# Mutating a minibinder against a STAS domain-containing protein

The target is a STAS domain-containing protein from a Planctomycetota bacterium.

Target sequence: MSESSYFVARLGQTVFVRSVGLANMKNAPMLDSFLREAVGQGASLVCVDLSACSGMDSTFMGLLVGFSQELVRTRGQLVVVNPTTQNLRLLDMLGVSAVLPVIAQVEPAALEFVVIPGNPSVSPAQRMDIVRRAHQHLIGLNAENEAKFSAFLQALEGDLAKRRAHQQG

Starting binder sequence: MTENEKEQLYFIKTQDALKELGKAKKKIIKLLMAKAIADNGKEPEGIGVEPEDLQFVIDYVKKLRQ

Predicted structure:
Amino acid sequence: MSESSYFVARLGQTVFVRSVGLANMKNAPMLDSFLREAVGQGASLVCVDLSACSGMDSTFMGLLVGFSQELVRTRGQLVVVNPTTQNLRLLDMLGVSAVLPVIAQVEPAALEFVVIPGNPSVSPAQRMDIVRRAHQHLIGLNAENEAKFSAFLQALEGDLAKRRAHQQG
Amino acid sequence: MTENEKEQLYFIKTQDALKELGKAKKKIIKLLMAKAIADNGKEPEGIGVEPEDLQFVIDYVKKLRQ
């Protein structure tokens, strides 16, 4: 398969995720929905395998930070495994590798992965909210990220406020 | 020992402790992955757990209790 996908294996309270291809704003709703459900059902260890990840953006990295923080609050852990050199450079650039454990060469032989079912139906506002939350998490990491993303986040928050006001009123 | 030498020693000891904590954390995570696979009736190959990893964690915990 040449398309971007997320493959998963659930083993009790441990969840393995493999990102194949691009991991970005376009497919973030798939990952967000799956991990939200898994954590809500008691997942305590989430392993995100980036060995087949060919590219990632700030939305994906912000989601990882957000779920890591949520897992830590519930005594769990999110770990990144097998980043390529390029993956690691991107994680380092946003300070993500400073707040997540990163482990190389974790390739379990016996896991049976299944693809996350097709992209959930999300509205533009729902996608924008996923992007907003991811960037809130990144801004919280350090001043460089705040400088990088604050104007973008402010614009997103304004757009979402307009959408909520229009829908309600 | 001068006050400067004491401060340098404390800094070095702190950095060494943080490095050792990081090692222990990664080994614990790998052991938890292997346990999850084994509890599911599968072989925990490919995780990269070494025979010494459990003993490293035990020894680390013993040092904290000194």

All structures and binding outcomes below are computational predictions, and none has been measured.

## Trial 1: Ile29Phe + Leu32Trp + Ala36Ile

These mutations lie in the binder's second helix. Ile29 rests against target Val79, Pro101 and Ile103, Leu32 grazes target Leu45, and Ala36 meets target Thr14.

The variant is far less likely to bind, by the model, so the starting design remains the incumbent, the best design so far. No reliable complex emerges. All three side chains grow, which may overcrowd a closely fitting surface.

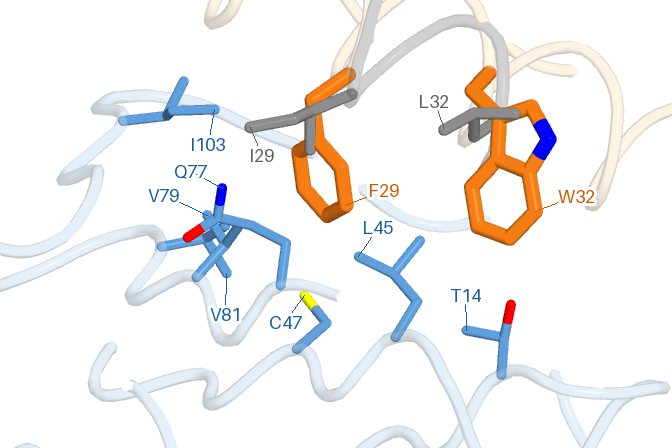
Ile29Phe and Leu32Trp near target Leu45, Val79 and Ile103, with old side chains gray, new ones orange and target residues blue. Throughout, dashed lines are the polar contacts of just the one model drawn; the text counts only contacts that most of the models share.

## Trial 2: Lys42Glu + Glu43Gln + Glu45Leu

In the binder loop after the second helix, Lys42 lies against target Ala110, Glu43 brushes it, and Glu45 forms a backbone-to-backbone hydrogen bond with target Ala109.

The predicted loss is large, and the model cannot place the binder with confidence. Reversing the charge at position 42 could bring repulsion from nearby target Glu112, although the other mutations may contribute.

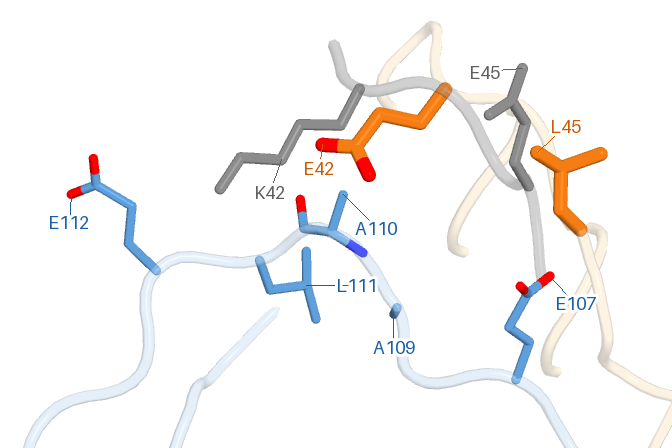
Lys42Glu and Glu45Leu beside target Ala109, Ala110 and Glu112.

## Trial 3: Lys25Gln + Ile37Tyr + Gly46Arg

On the second helix, Lys25 hydrogen-bonds to target Gln77, and Ile37 sits against target Leu11, Phe16 and Leu111. In the loop, Gly46 pairs its backbone with that of target Glu107.

This combination is less likely to bind, by the model. Gln25 trades its hydrogen bond for contact with target Pro101, Tyr37 adds a hydrogen bond to the backbone of target Ala109, and Arg46 forms a salt bridge with Glu107. However, the loop loses its backbone bonds and its contacts with target Ala110 and Pro108. The new interactions apparently fail to repay that disruption.

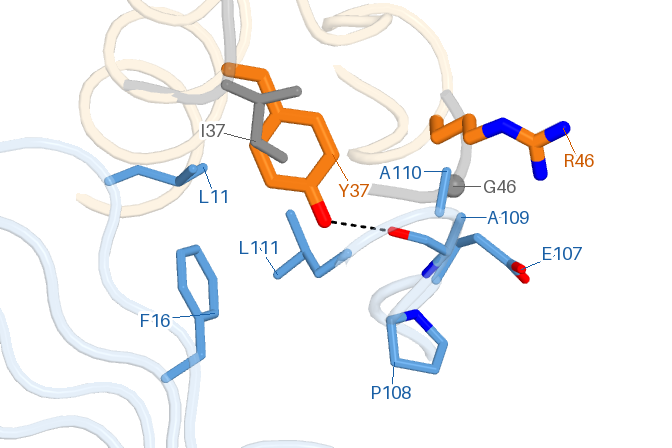
Ile37Tyr and Gly46Arg among target Leu11, Phe16, Glu107 and Ala109.

## Trial 4: Lys35Phe + Lys42Tyr + Ile47Val

Lys35, on the second helix, has no consistent partner. In the loop, Lys42 touches target Ala110 and Ile47 leans on target Pro108.

A large predicted loss follows. Phe35 finds no partner either, Tyr42 shifts to target Leu11 and Leu111, and the shorter Val47 only skims target Gln105 and Val106. Binder Ile37 loses Leu11, and binder Glu45 loses its backbone bond. The tyrosine may displace Ile37 while the valine loosens the loop.

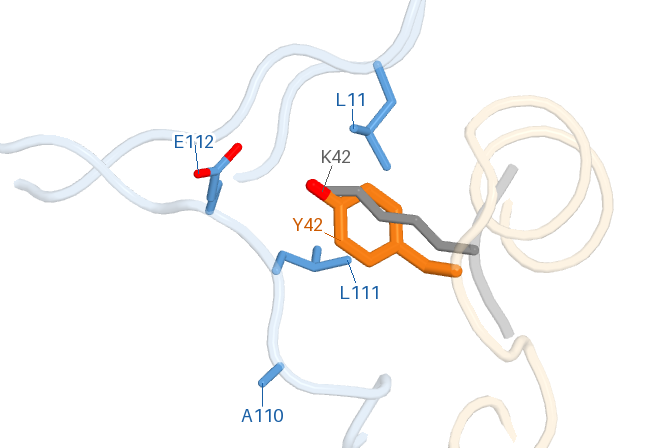
Lys42Tyr near target Leu11, Ala110 and Leu111.

## Trial 5: Lys25Tyr + Lys42Glu + Ile47Leu

Helical Lys25 donates a hydrogen bond to target Gln77, while loop residues Lys42 and Ile47 meet target Ala110 and Pro108, respectively.

By the model, binding becomes much less likely, and no dependable arrangement is found. Glu42 recurs from trial 2, strengthening the suspicion that an acid is unwelcome there. The bulk of Tyr25 and the altered branching of Leu47 remain possible causes too.

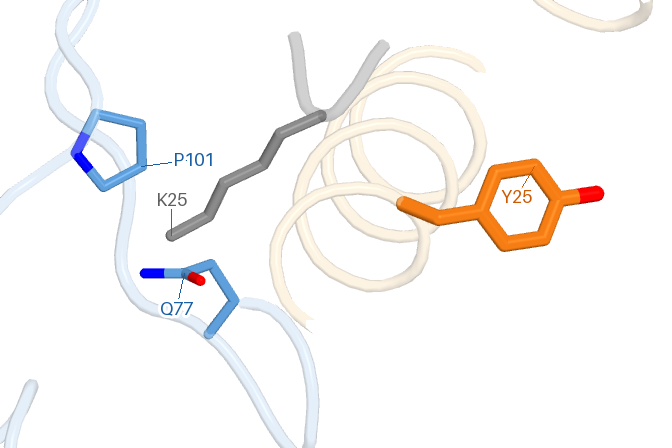
Lys25Tyr, laid onto the earlier design's pose, beside target Gln77 and Pro101.

## Trial 6: Glu43Ala + Glu45Arg + Gly46Asp

All three positions are in the loop. Glu43 lightly touches target Ala110, and the backbones of Glu45 and Gly46 bond to those of target Ala109 and Glu107.

The result is a large predicted loss, with no trustworthy docking. Glycine allows backbone shapes that other residues resist, so Asp46 may distort the loop, besides bringing a negative charge toward Glu107.

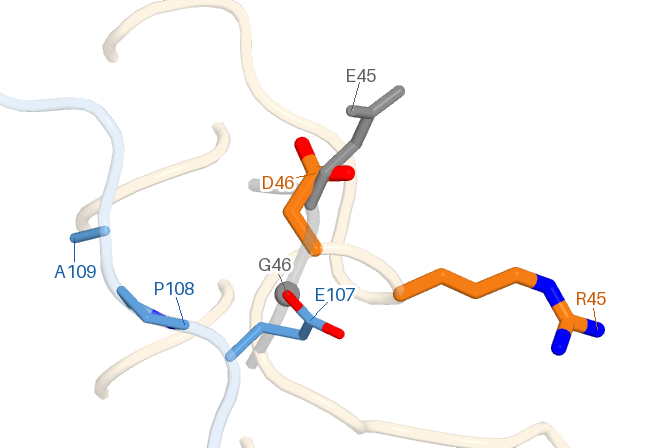
Gly46Asp and Glu45Arg alongside target Glu107, Pro108 and Ala109.

## Trial 7: Gln8Arg + Asn40Gln + Glu45Lys

Gln8, in the first helix, makes no lasting contact. Asn40, in the second, touches target Leu11, and loop residue Glu45 has its backbone bond to target Ala109.

This variant is more likely to bind, by the model, and becomes the incumbent, carrying all three mutations forward. Arg8 has no regular partner, Gln40 and Lys45 keep their predecessors' contacts, and binder Ile37 loses target Phe16. The contacts do not explain the gain, though added positive charge might suit the target's Glu107 and Glu112.

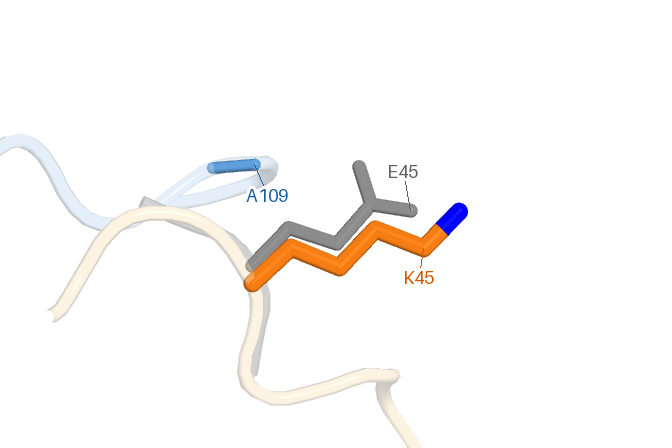
Glu45Lys next to target Ala109.

## Trial 8: Arg8Gln + Glu43Asp + Lys45Gly

In the incumbent, neither helical Arg8 nor loop residue Glu43 engages the target consistently. Lys45 holds the backbone bond to target Ala109.

The model predicts a loss. Gln8 and Asp43 remain unengaged, and Gly45 gives up the bond, although binder Ile37 regains target Phe16. Later variants shed that bond without penalty, so reduced positive charge combined with a floppier loop may be the better explanation.

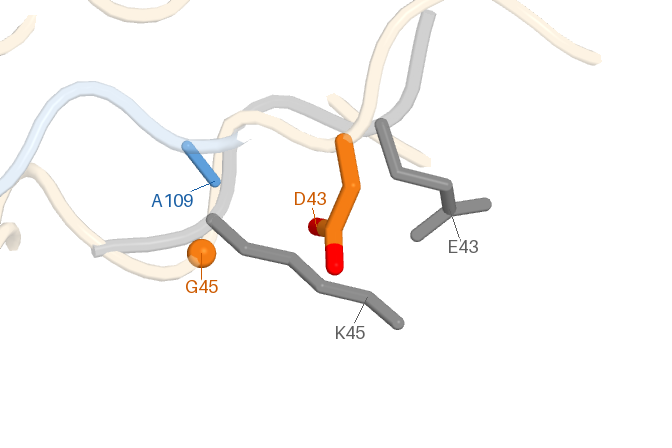
Lys45Gly and Glu43Asp, with target Ala109.

## Trial 9: Ile29Met + Leu32Ala + Gly46Ile

On the second helix, Ile29 nestles among target Gln77, Val79, Pro101 and Ile103, and Leu32 just reaches target Leu45. Loop residue Gly46 bonds to the backbone of target Glu107.

Predicted binding suffers a large loss, and the complex cannot be modelled reliably. Methionine and alanine may fit the hydrophobic surface poorly, while branched isoleucine could restrict the loop. Their effects cannot be separated.

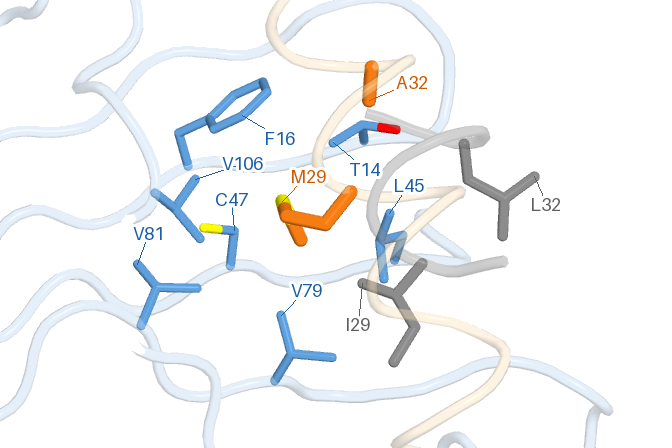
Ile29Met and Leu32Ala facing target Leu45, Cys47, Val79 and Val81.

## Trial 10: Leu21Lys + Lys23Leu + Lys25Gln

Leu21 in the first helix and Lys23 in the connecting loop have no persistent target contacts. Lys25, in the second helix, hydrogen-bonds to target Gln77.

The predicted gain is large, and all three mutations pass into the new incumbent. Gln25 keeps the hydrogen bond and adds contact with target Pro101. Lys21 and Leu23 remain off the interface, yet the first helix gains contacts: Asn4 and Arg8 bond to the backbones of target Gln41 and Thr74, respectively, and Glu7 meets target Gln13. Changes around the turn may have repositioned this helix.

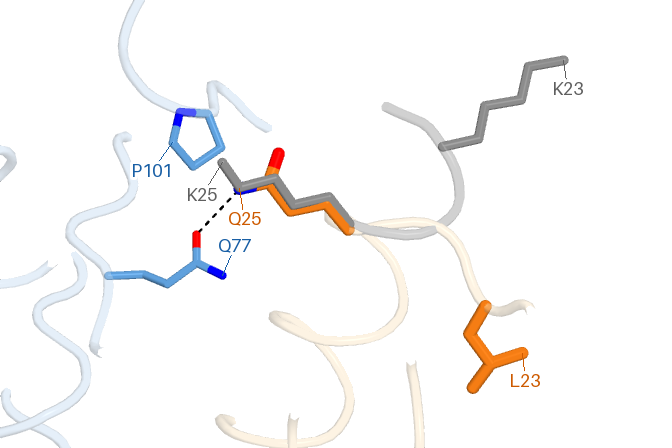
Lys25Gln and Lys23Leu, with target Gln77 and Pro101.

## Trial 11: Glu7Asp + Ile12Thr + Lys26Leu

On the first helix, Glu7 touches target Gln13 and Ile12 lies along target Arg75. On the second, Lys26 hydrogen-bonds to the backbone of target Val102 and rests on target Ile103.

The model rates this variant far less likely to bind and gives it no credible placement. Leucine cannot supply lysine's side-chain hydrogen bond, and aspartate and threonine are poorer helix formers than the residues they replace. Either effect could matter.

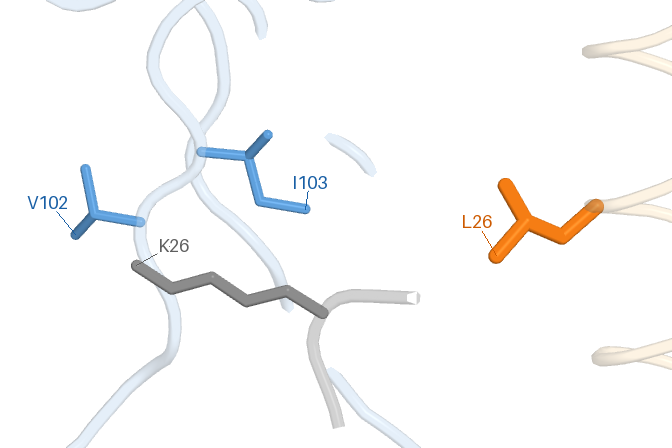
Lys26Leu, laid onto the earlier design's pose, near target Val102 and Ile103.

## Trial 12: Arg8Gln + Gln25Lys + Lys45Glu

These mutations restore three starting residues. Arg8 hydrogen-bonds to the side chain and backbone of target Thr74, Gln25 engages target Gln77 and Pro101, and Lys45 bonds to the backbone of target Ala109.

Predicted binding is essentially unchanged, and the incumbent stays. Gln8 touches target Gly42, Lys25 only brushes Gln77 and Pro101, and Glu45 disengages. The lost hydrogen bonds thus seem dispensable here. This variant differs from the start only by Lys21, Leu23 and Gln40, suggesting that this group supplies much of the accumulated gain.

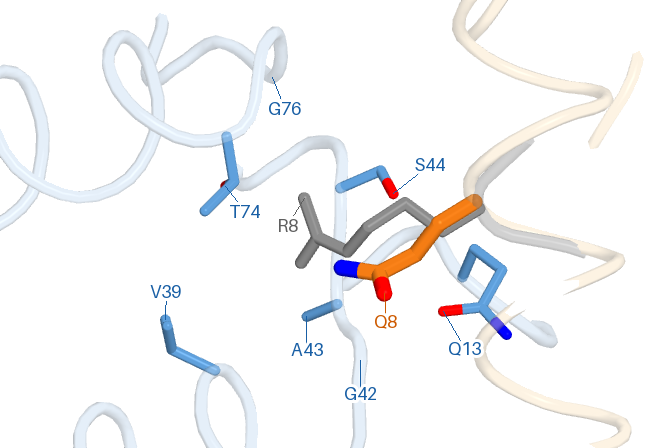
Arg8Gln near target Gly42, Ser44 and Thr74.

## Trial 13: Asp16Glu + Ile29Gln + Ile47Phe

Asp16, on the first helix, forms a salt bridge with target Arg75. Ile29, on the second, covers target Gln77, Val79, Pro101 and Ile103, and loop residue Ile47 meets target Val106 and Pro108.

Here the predicted loss is large. Glu16 and Phe47 keep the same partners, and binder Arg8 gains a hydrogen bond to target Ser44. Gln29 bonds to Gln77 but loses Ile103, while binder Gln25 loses Pro101. Burying a polar amide against a largely hydrophobic patch is a plausible cost.

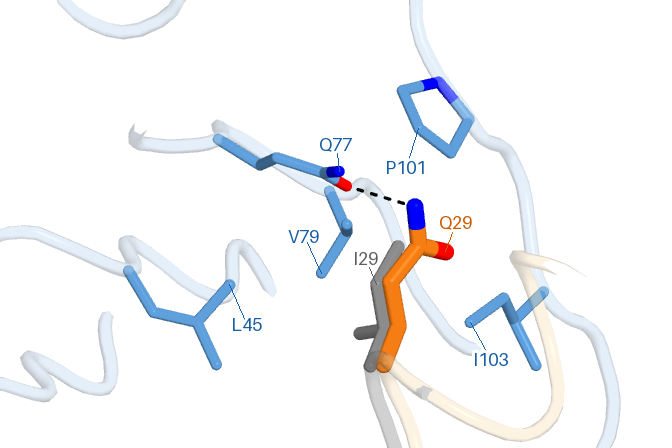
Ile29Gln among target Gln77, Val79, Pro101 and Ile103.

## Trial 14: Arg8His + Ile12Leu + Lys45Ala

On the first helix, Arg8 bonds to target Thr74 and Ile12 touches target Arg75. Lys45 links the loop to the backbone of target Ala109.

The variant is about as likely to bind, by the model, and is not kept. His8 retains the bond to the Thr74 backbone and adds one to target Ser44, while Leu12 still touches Arg75. Binder Asn4 gains target Gln13, but Ala45 disengages and binder Gln25 loses target Pro101. Preserving polarity at 8 and hydrophobicity at 12 may explain the tolerance.

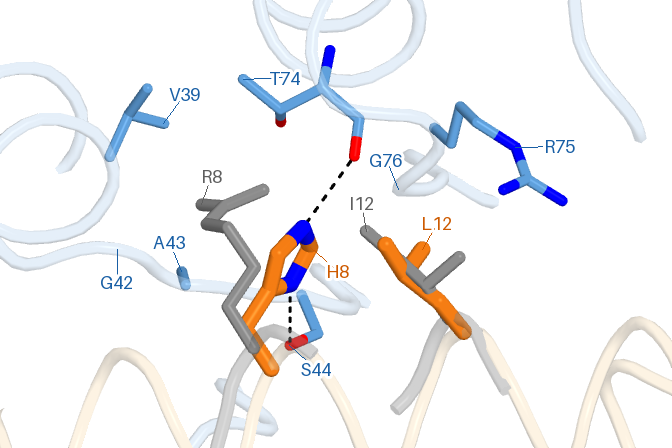
Arg8His and Ile12Leu beside target Ser44, Thr74 and Arg75.

## Trial 15: Arg8Ile + Lys30Phe + Gly46Ile

Arg8 on the first helix bonds to target Thr74, Lys30 on the second lies against target Ile103, and loop residue Gly46 pairs with the backbone of target Glu107.

Binding is much less likely, by the model. Ile8 touches target Gly42 instead, Phe30 keeps Ile103, and Ile46 detaches. Binder Gln25 loses target Gln77 and Pro101, and binder Lys26 loses its bond to target Val102. Such scattered losses suggest a shifted fit, perhaps involving the replaced glycine.

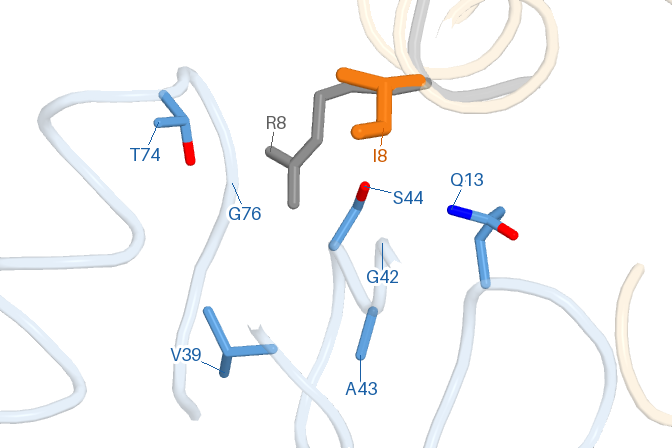
Arg8Ile near target Gly42, Ser44 and Thr74.

## Trial 16: Arg8Leu + Met33Val + Lys45Val

Met33 reaches from the second helix to target Phe16, Cys47 and Val106. Helical Arg8 bonds to target Thr74, and loop residue Lys45 to target Ala109.

The mutations bring a large predicted loss. Val33 retains only Cys47, Leu8 skims target Ser44 and Thr74, and Val45 moves to target Glu107. Binder Gln25 loses target Gln77 and Pro101, and binder Lys26 loses target Ile103. Valine is probably too short to fill methionine's place, though its effect is not isolated.

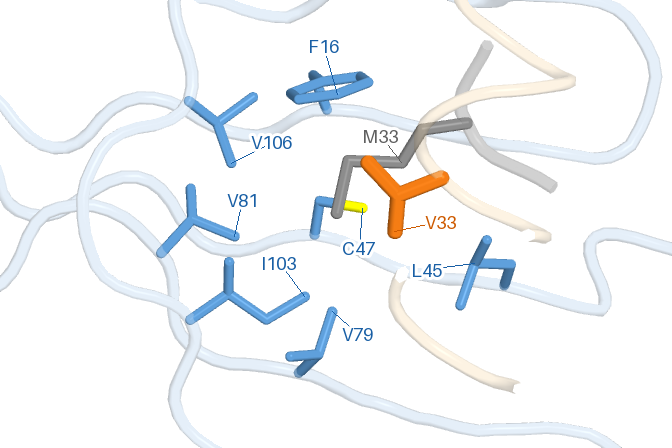
Met33Val facing target Phe16, Cys47 and Val106.

## Trial 17: Glu7Arg + Lys42Ile + Lys45Tyr

Helical Glu7 touches target Gln13. In the loop, Lys42 bonds to the backbone of target Ala110 and forms a salt bridge with target Glu112, while Lys45 bonds to target Ala109.

The model sees no appreciable change, so the incumbent stands. Arg7 keeps Gln13, Ile42 only grazes target residues 109–111, and Tyr45 disengages. Binder Ile37 gains Ala109, while binder Ile29 and Ile47 lose target Ile103 and Pro108, respectively. The contacts do not explain this tolerance, but the salt bridge appears optional.

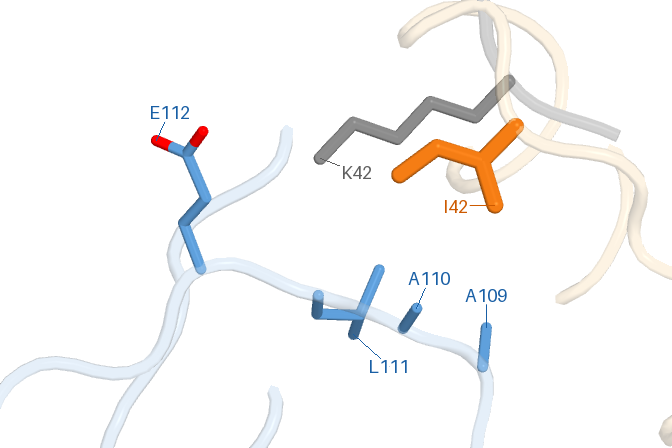
Lys42Ile beside target Ala109, Ala110, Leu111 and Glu112.

## Trial 18: Glu7Pro + Ile12Asp + Gln40Leu

Glu7 and Ile12, on the first helix, meet target Gln13 and Arg75, respectively. Gln40, on the second, touches target Leu11.

A predicted loss results, and the incumbent is retained. Each new residue keeps its predecessor's partner, but Asp12 forms no salt bridge with Arg75. Binder Arg8 loses its bond to the backbone of target Thr74, and binder Ile37 loses target Phe16. Proline and aspartate may both unsettle the first helix.

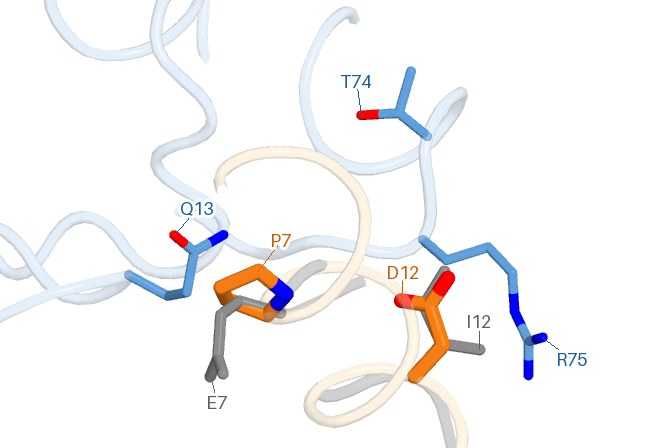
Ile12Asp and Glu7Pro near target Gln13, Thr74 and Arg75.

## The final design

The best design overall comes from trial 10 and carries Gln8Arg + Leu21Lys + Lys23Leu + Lys25Gln + Asn40Gln + Glu45Lys. Its interface is confidently modelled, and it is far more likely to bind, by the model, than the starting design.

Final binder sequence: MTENEKERLYFIKTQDALKEKGLAQKKIIKLLMAKAIADQGKEPKGIGVEPEDLQFVIDYVKKLRQ

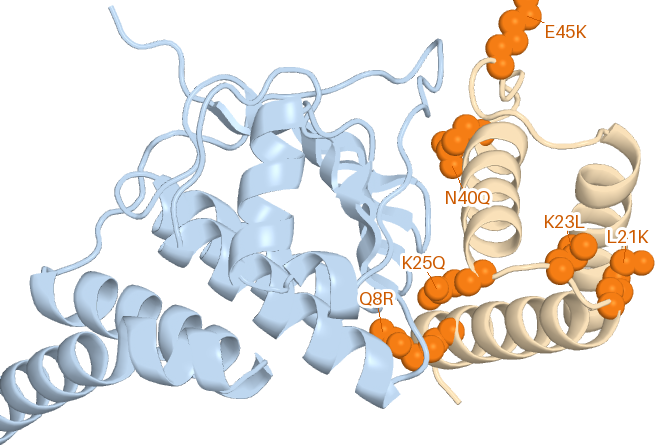
The final complex, with the target pale blue, the binder pale orange and side chains that differ from the start as orange spheres.

## What this target wants from a binder

Because mutations come in groups, these preferences are inferences. The predictions favor a hydrophobic face on the binder's second helix: branched Ile29 against target Val79, Pro101 and Ile103, long Met33 reaching target Phe16, Cys47 and Val106, and small Ala36 beside Ile37 near target Leu11. At its edge, binder Lys26 bonds to the backbone of target Val102. Added bulk, shortening and buried polarity on this face all accompany predicted losses.

In the following loop, the predictions favor Gly46 pairing with the backbone of target Glu107, and Ile47 against target Val106 and Pro108. Every variant replacing either fares worse. Binder positions 42 and 45 are more permissive, although glutamate and tyrosine at 42 appear only in large predicted losses.

On the first helix, the predictions favor a polar residue at 8 near target Thr74, with an aliphatic residue at 12 and Asp16 beside target Arg75. Binder Phe11 rests against target Ser44 and Leu45, and binder Gln15 bonds to target Arg75 and Gln77, but neither is tested. Lys21 and Leu23, which may position this helix, are worth keeping. Overall, the predictions favor preserving hydrophobic fit and backbone shape, and avoiding helix-weakening residues or extra polar bonds that disturb them.